The target is an RNase III domain-containing protein from a Candidatus Bathyarchaeota archaeon.

Target sequence: MDEGRTFLTPHLNLSGLDAILLDKNLAKLGDSYINFLYSMALTVIHGVPNGVKVSDRVLAEAARESGVRDLLPKRTPRGRVADAMESLIVYSLIKGYMEFEEMIRILVEAEDPPYEGFARIAREILRRLDLPEKSS

Starting minibinder: NEEEEELLEELIKFLRSLQKIFGSNPELAEFVAEAFKDFVKDLAKHSDDFKKVFSKLEFKVEGNKLIIIRKN

Backbone model:
């Protein structure tokens, strides 16, 4: 039996962002979500079934462009940076900071380069997490 | 409990978004529905709370619709 608040709802109120970015179980959920999300976005863009996996390179670049990379230790490996992005994005979905449809719209609008949409998503999530009256 | 209901509500919103986005094209909707089923199964592997919610649900794909049925 885990801590009841396991990786879906990590303890948020105190050091929440760091806990989110470092949670490996959340990153595993995020990996699944990110690949599903991007595959759906490409399917919208191309009008045909299009299943893909998002590379660590793309997510790490998005982390740089969004400011997420700056929240991580300087020597964080690319794979861990990508994990942090995955965790952040799926966390925002679970907690309601950003809805799936909104994320799809952002990815479709920012079609190229591939990291741009993820950067916009992460940047907006960070902004919403920083709001003084954020609740749930 | 409340956490399970919150997860269910998010799942339902997710499904409505997929149906809105892809529901006019049966071939895309079928692909999306099968991809969604694989996604939720994968989520269930990594979250005990989601696993509980998922175990109470049955998913059916009929044409361009993904149907969620609550089991009890």
């Amino acid at each position: 039996m885990d801590e009841g608040r396991t990786f879906l709802t990590p303890h948020l109120n105190l050091s929440g962002l760091d806990a989110i970015l470092l949670d490996k179980n959340l990153a595993k959920l995020g990996d699944s979500y990110i690949n599903f999300l991007y595959s759906m976005a490409l399917t919208v863009i191309h009008g045909v079934p299009n299943g893909v996996k998002v590379s660590d390179r793309v997510l790490a670049e998005a982390a740089r462009e969004s400011g997420v990379r700056d929240l991580l230790p300087k020597r964080t490996p690319r794979g861990r940076v990508a994990d942090a992005m995955e965790s952040l994005i799926v966390y925002s979905l679970i907690k309601g900071y950003m809805e799936f449809e909104e994320m799809i719209r952002i990815l479709v609008e920012a079609e190229d380069p591939p990291y741009e949409g993820f950067a916009r998503i992460a940047r907006e999530i960070l902004r919403r997490l920083d709001l003084p009256e954020k609740s749930s | 409990n409340e956490e399970e209901e919150e997860l269910l509500e998010e799942l339902i919103k997710f499904l409505r978004s997929l149906q809105k986005i892809f529901g006019s094209n049966p071939e895309l909707a079928e692909f999306v529905a099968e991809a969604f089923k694989d996604f939720v199964k994968d989520l269930a592997k990594h979250s005990d709370d989601f696993k509980k919610v998922f175990s109470k649900l049955e998913f059916k794909v009929e044409g361009n619709k993904l149907i969620i049925i609550r089991k009890n």

Every structure and binding verdict here comes from computation, and none has been measured.

## Design 1

Q: What is your call on the binder swaps E10D/K20R: keep, cut, or indifferent?

A: Keep; predicted binding improves greatly, and this becomes the working design. In the binder's first helix, E10 only grazes target L93. The shorter D10 forms a salt bridge with target R5, rests against F7 and L8, and hydrogen-bonds to the L8 backbone. Binder R20 retains the salt bridge that K20 makes with target E101. The new hold on the target's N-terminal loop plausibly explains the gain, though neither swap is tested alone.

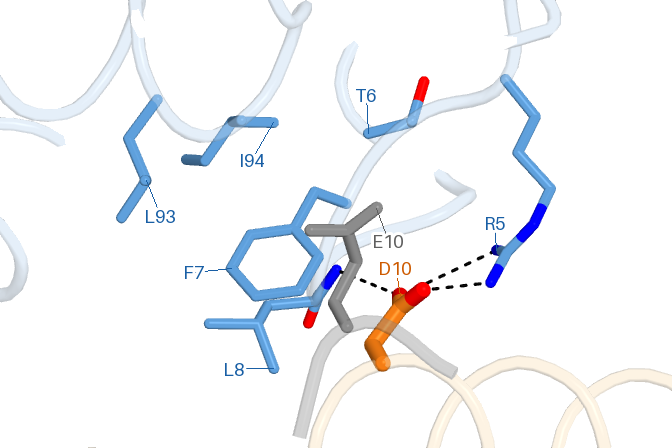
E10D near target R5, F7, L8 and L93, with the old side chain gray, the new one orange and target residues blue. Throughout, dashed lines are the polar contacts of just the one model drawn; the text counts only contacts that most of the models share.

## Design 2

Q: Where does E3K/F31L/F36L land relative to the working design?

A: Far below it in predicted binding. Binder E3 hydrogen-bonds to target H11. In the second helix, F31 lies across target M40, T43, P49 and N50, while binder F36 meets the target's own F36. The variant cannot be placed reliably, so its contacts are unknown. Reversing a charge and removing two aromatic rings could each contribute.

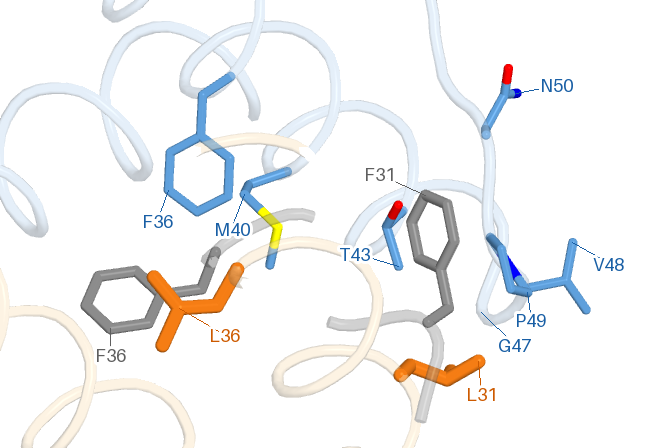
F31L/F36L with target F36, M40, T43, P49 and N50.

## Design 3

Q: Does I21F/F22I/F50K improve complementarity with the target?

A: No, predicted binding worsens sharply, and no dependable arrangement emerges. In the working design, binder I21 touches target F100, E101 and I104, F22 covers target M40, T43 and V44, and F50, in the third helix, meets target L8. Exchanging the shapes at 21 and 22 may spoil their fit, and lysine is a poor partner for leucine.

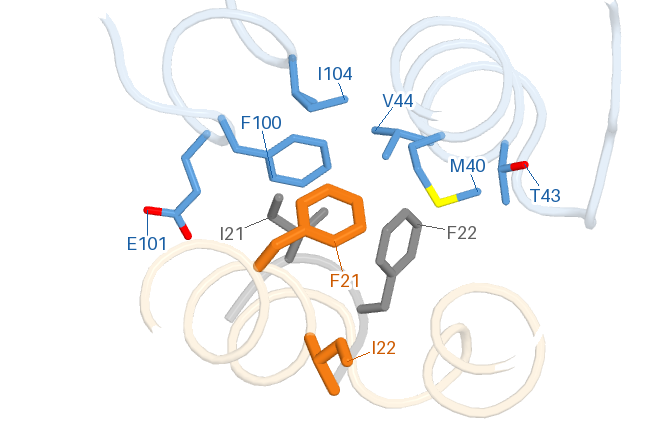
I21F/F22I with target M40, T43, V44, F100, E101 and I104.

## Design 4

Q: How does L18Y stack up against the working design on binding?

A: Far behind it, by prediction. Binder L18 sits among target F36, M40 and F100, and this swap alone leaves the binder without a trustworthy placement. That hydrophobic pocket probably has too little room for an aromatic ring, and may offer no partner for tyrosine's hydroxyl.

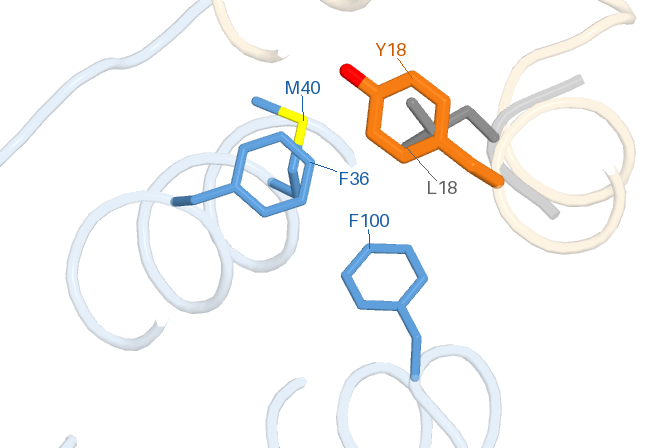
L18Y with target F36, M40 and F100.

## Design 5

Q: Keep, cut, or indifferent on K13S/H46W/K65Q?

A: Keep; predicted binding improves, making this the working design. At the end of the binder's second helix, H46 touches target K28 and L29, whereas W46 spreads over L26, L29 and I94. Binder S13 gives up a faint contact with target E99, and position 65 stays off the interface. Tryptophan's broad ring on hydrophobic side chains is the likeliest benefit, although it is not isolated.

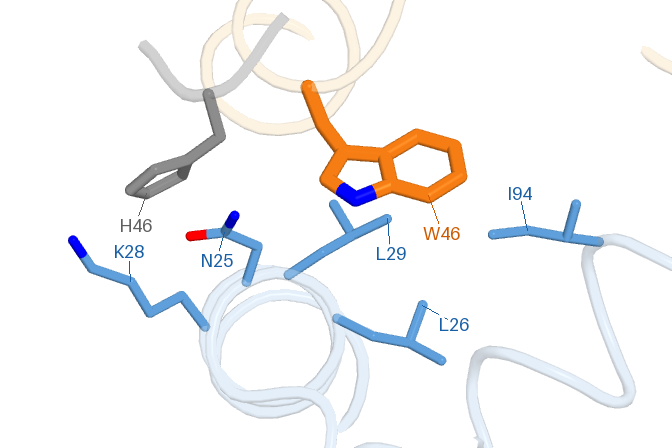
H46W with target L26, K28, L29 and I94.

## Design 6

Q: Where does L18F/F22Y/E27S land against the working design?

A: Far below it in predicted binding. Binder F18 still meets target F36 and F100, and S27 settles against target P49. However, Y22 loses the hold of F22 on target M40, T43 and V44, and binder F14 parts from target F36. As with L18Y, a ring at 18 may crowd its neighbours, while the hydroxyl at 22 may suit a largely nonpolar patch poorly.

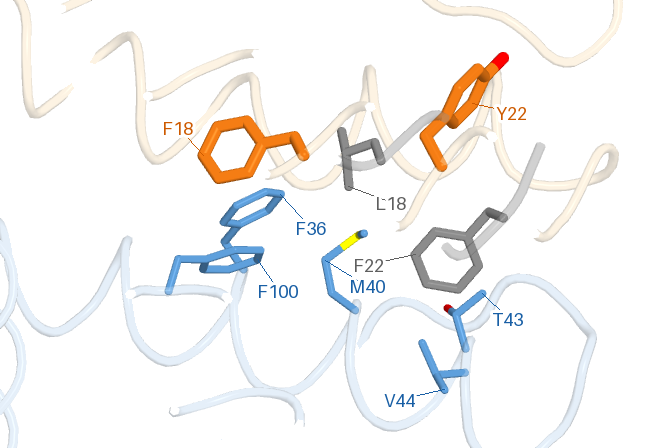
L18F/F22Y with target F36, M40, T43, V44 and F100.

## Design 7

Q: Does F22Y/F36V/D42N make a better match to the target?

A: No, predicted binding is much worse, and the binder's position becomes uncertain. Tyrosine again replaces the ring covering target M40, T43 and V44, and valine offers target F36 less surface. Binder D42 hydrogen-bonds to target S32, which asparagine could also do in principle. The hydrophobic positions therefore look more suspect.

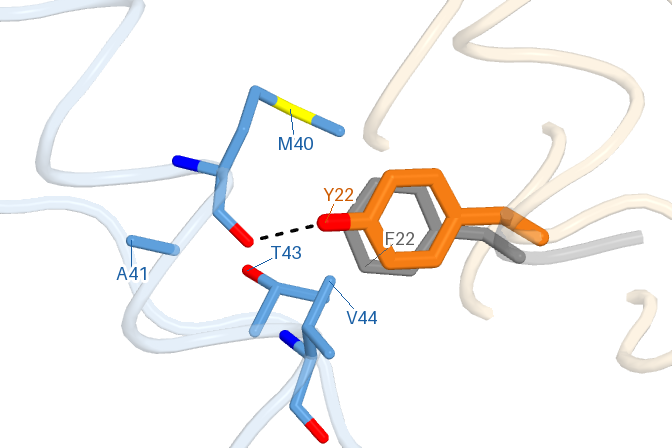
F22Y with target M40, T43 and V44.

## Design 8

Q: How does S17A/I21V/F36I compare with the working design on binding?

A: It is predicted to fall far behind. Binder A17 touches target E101, which S17 only brushes. V21 contacts target F100 and E101 but no longer reaches I104 as I21 does, and binder I36 still meets target F36. Smaller side chains may loosen the fit, but these modest contact changes do not fully explain so large a drop.

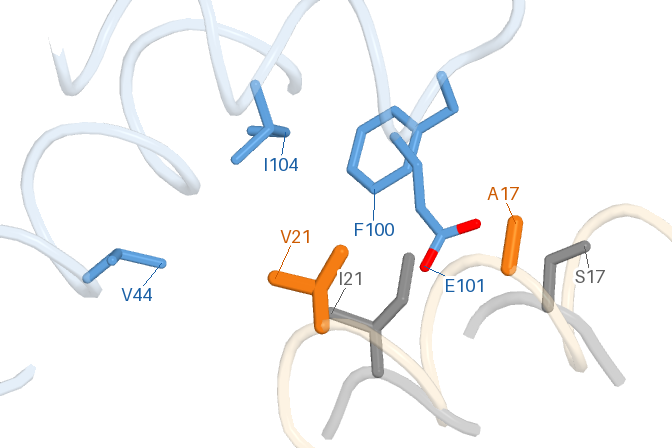
I21V/S17A with target F100, E101 and I104, the old binder laid onto the new pose.

## Design 9

Q: What is your call on F14N/R20H/F22I?

A: Cut; predicted binding worsens greatly. Binder F14 touches target F36, L93 and F100, but N14 keeps only F100. H20 loses the salt bridge to target E101, and I22 retains T43 while losing M40 and V44. The whole binder shifts, pulling its L18 off target F36 and its F31 off target M40. Losing hydrophobic cover and a charge pair together probably unseats it.

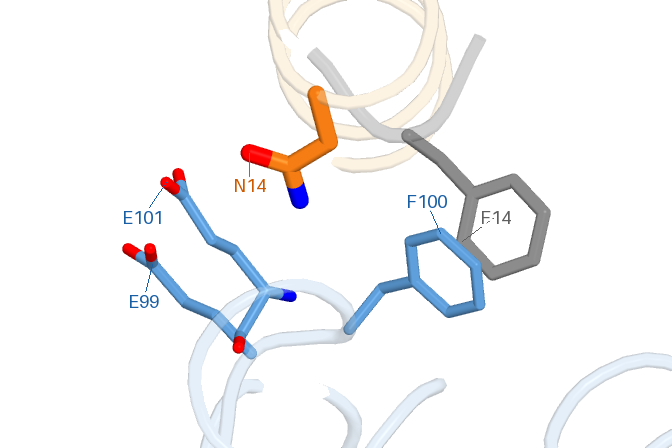
F14N with target E99, F100 and E101, the old binder laid onto the new pose.

## Design 10

Q: Where does A35M/F36K land relative to the working design?

A: Far below it in predicted binding, with no reliable placement. Binder A35 and F36 both lie against target F36. Methionine may be too long for the space alanine fills, and lysine brings a charge to a hydrophobic contact.

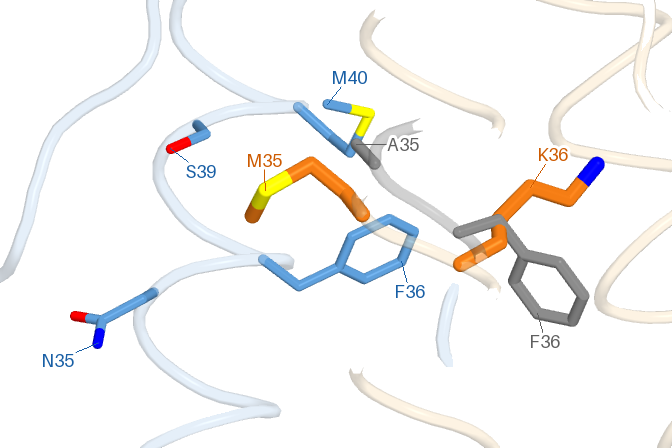
A35M/F36K with target N35, F36, S39 and M40.

## Design 11

Q: Does R20K/F31M/F36Q improve complementarity at the interface?

A: No, predicted binding drops steeply, and the complex cannot be modelled with confidence. Lysine at binder position 20 already pairs with target E101 in the starting design, so it seems the mildest change. Flexible methionine may not replace the F31 ring across target M40, T43 and the P49 to G51 loop, and glutamine is a polar partner for target F36.

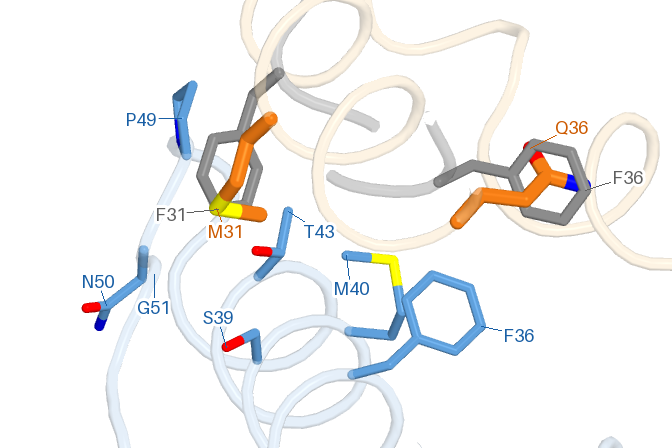
F31M/F36Q with target F36, M40, T43, P49, N50 and G51.

## Design 12

Q: How does F14N/F39E/D42E stack up against the working design?

A: Far behind it in predicted binding, and without a settled position. Binder F39 lies against target S32, Y33 and F36, so glutamate would put a charge beside aromatic rings. N14 again makes a hydrophobic position polar, and the longer E42 may miss the hydrogen bond to target S32. Any of these could matter.

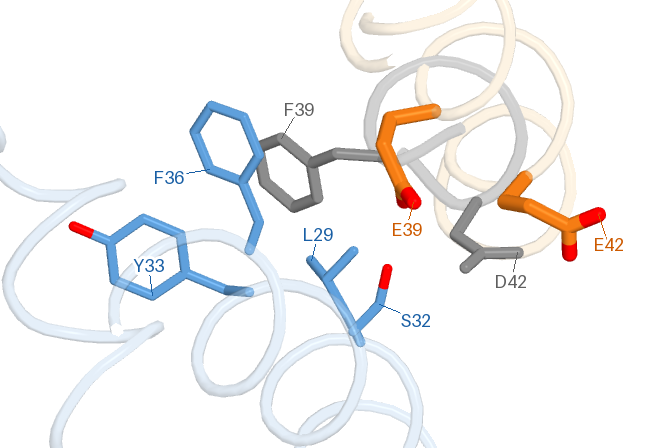
F39E/D42E with target L29, S32, Y33 and F36, the variant laid onto the earlier design's pose.

## Design 13

Q: Keep, cut, or indifferent on F14L/S47D?

A: Keep; predicted binding improves, and both swaps enter the working design. Binder L14 touches only target F100, giving up F36 and L93, but binder L18 and A35 now reach target M40. In a binder loop, D47 hydrogen-bonds to target T9, where S47 has no lasting contact. The gain could come from that bond, from leucine letting the helices settle closer, or from both.

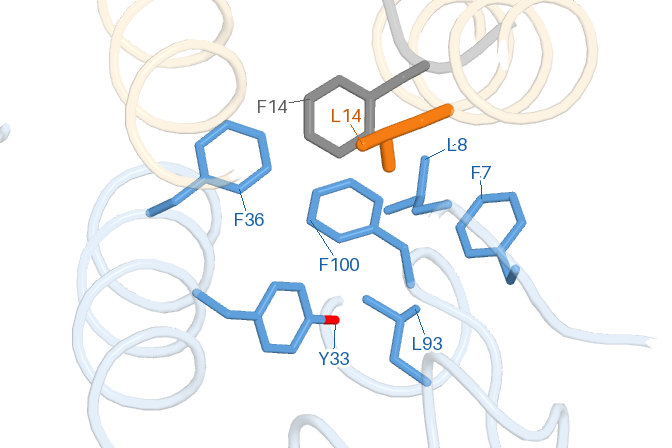
F14L with target F36, L93 and F100.

## Design 14

Q: Where does S13D/S17R/A35M land against the working design?

A: Far below it in predicted binding. Binder R17 trades serine's hydrogen bond to target E101 for salt bridges with E99 and E101. D13 makes no stable contact, and M35 touches target F36 and M40 just as A35 does. Meanwhile, binder I21 parts from target E101, and F39 from target L8. The longer side chains may push the surfaces apart, though the contacts leave the size of the loss unexplained.

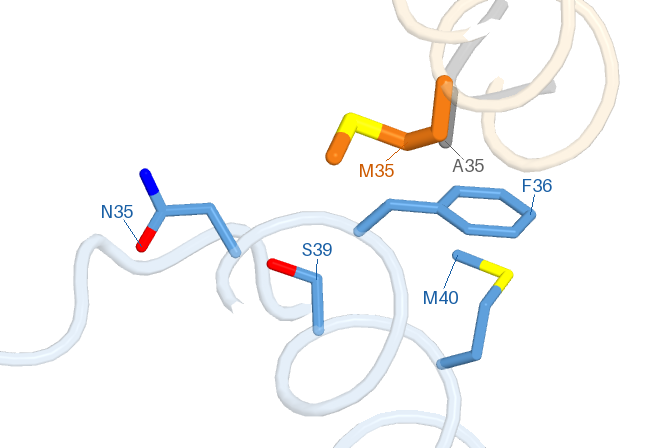
A35M with target N35, F36, S39 and M40.

## Design 15

Q: Does S17Q/E27S/F36K fit the target better?

A: No, predicted binding is far worse, and no credible placement is found. Binder S17 nestles against target F100 and E101, where glutamine may be too long, while E27 only skims target P49. As in design 10, lysine beside target F36 is a likely liability.

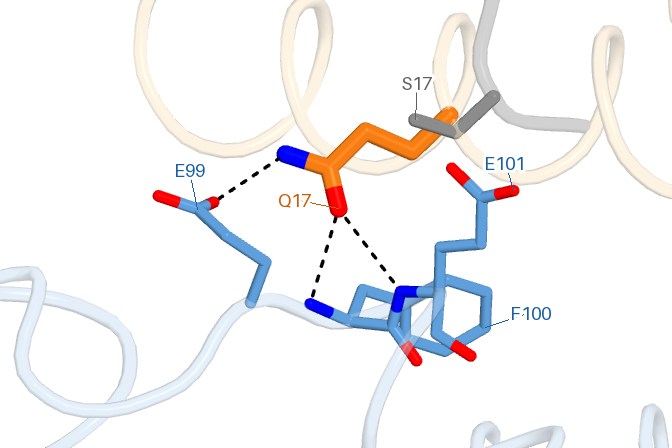
S17Q with target E99, F100 and E101.

## Design 16

Q: How does L7Y stack up against the working design on binding?

A: Ahead of it, by prediction, so it becomes the working design. Binder L7 touches target L8, T9 and P10, while Y7 touches L8 and P10. This lone swap earns the credit, yet it adds no new partner. Aromatic rings often sit well against proline, so a better fit to P10 is a reasonable inference.

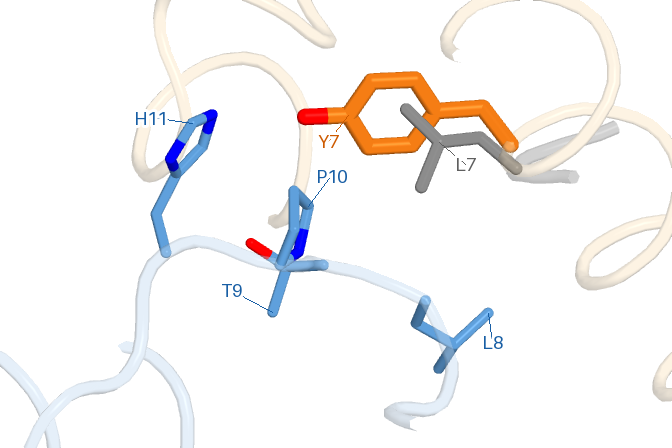
L7Y with target L8, T9, P10 and H11.

## Design 17

Q: What is your call on F36L/W46F: keep, cut, or indifferent?

A: Cut; predicted binding worsens. Binder L36 still touches target F36, and F46 keeps target N25, L26 and L29. However, F46 loses tryptophan's contact with target T9 and its hydrogen bond to the N25 backbone. Phenylalanine has no ring NH to donate, which may explain the decline, though the smaller L36 could share the blame.

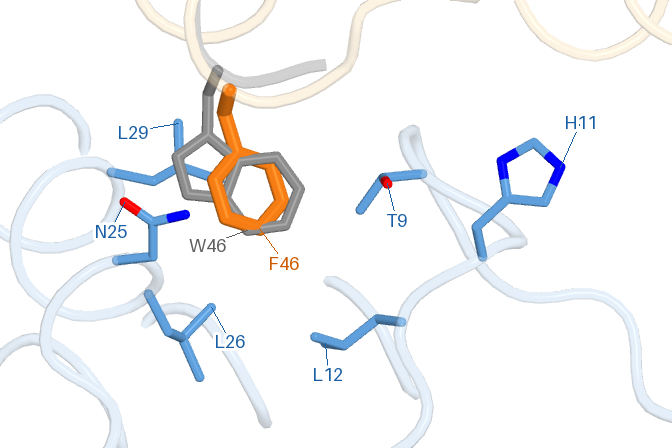
W46F with target T9, N25, L26 and L29.

## What the predictions favor

The best overall is design 16, carrying L7Y/E10D/K13S/F14L/K20R/H46W/S47D/K65Q. Its interface is modelled with confidence, and its predicted binding is far better than that of the start.

Final sequence: NEEEEEYLEDLISLLRSLQRIFGSNPELAEFVAEAFKDFVKDLAKWDDDFKKVFSKLEFKVEGNQLIIIRKN

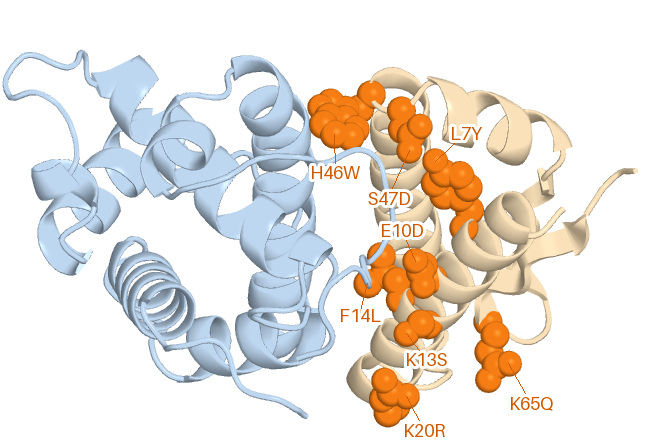
The final complex, with the target pale blue, the binder pale orange and side chains that differ from the start as orange spheres.

The predictions favor a closely fitted hydrophobic core over target F36, M40, T43, V44, F100 and I104. On the binder, that means leucine at 14 and 18, isoleucine at 21, phenylalanine at 22, 31, 36 and 39, and small residues at 17 and 35.

Around this core, they favor binder Y7 against target P10, D10 pairing with target R5 and the L8 backbone, and a positive residue at 20 facing target E101. Binder D42 and D47 supply hydrogen bonds to target S32 and T9, while W46 covers target L26 and L29 and bonds to the N25 backbone.

The predictions argue against aromatic rings at binder position 18, polar or charged residues in the core, smaller replacements for its phenylalanines at 22, 31 and 36, and long side chains at 17 or 35. Only L7Y and L18Y are tested alone, so the other preferences are inferred from modelled contacts and combined swaps.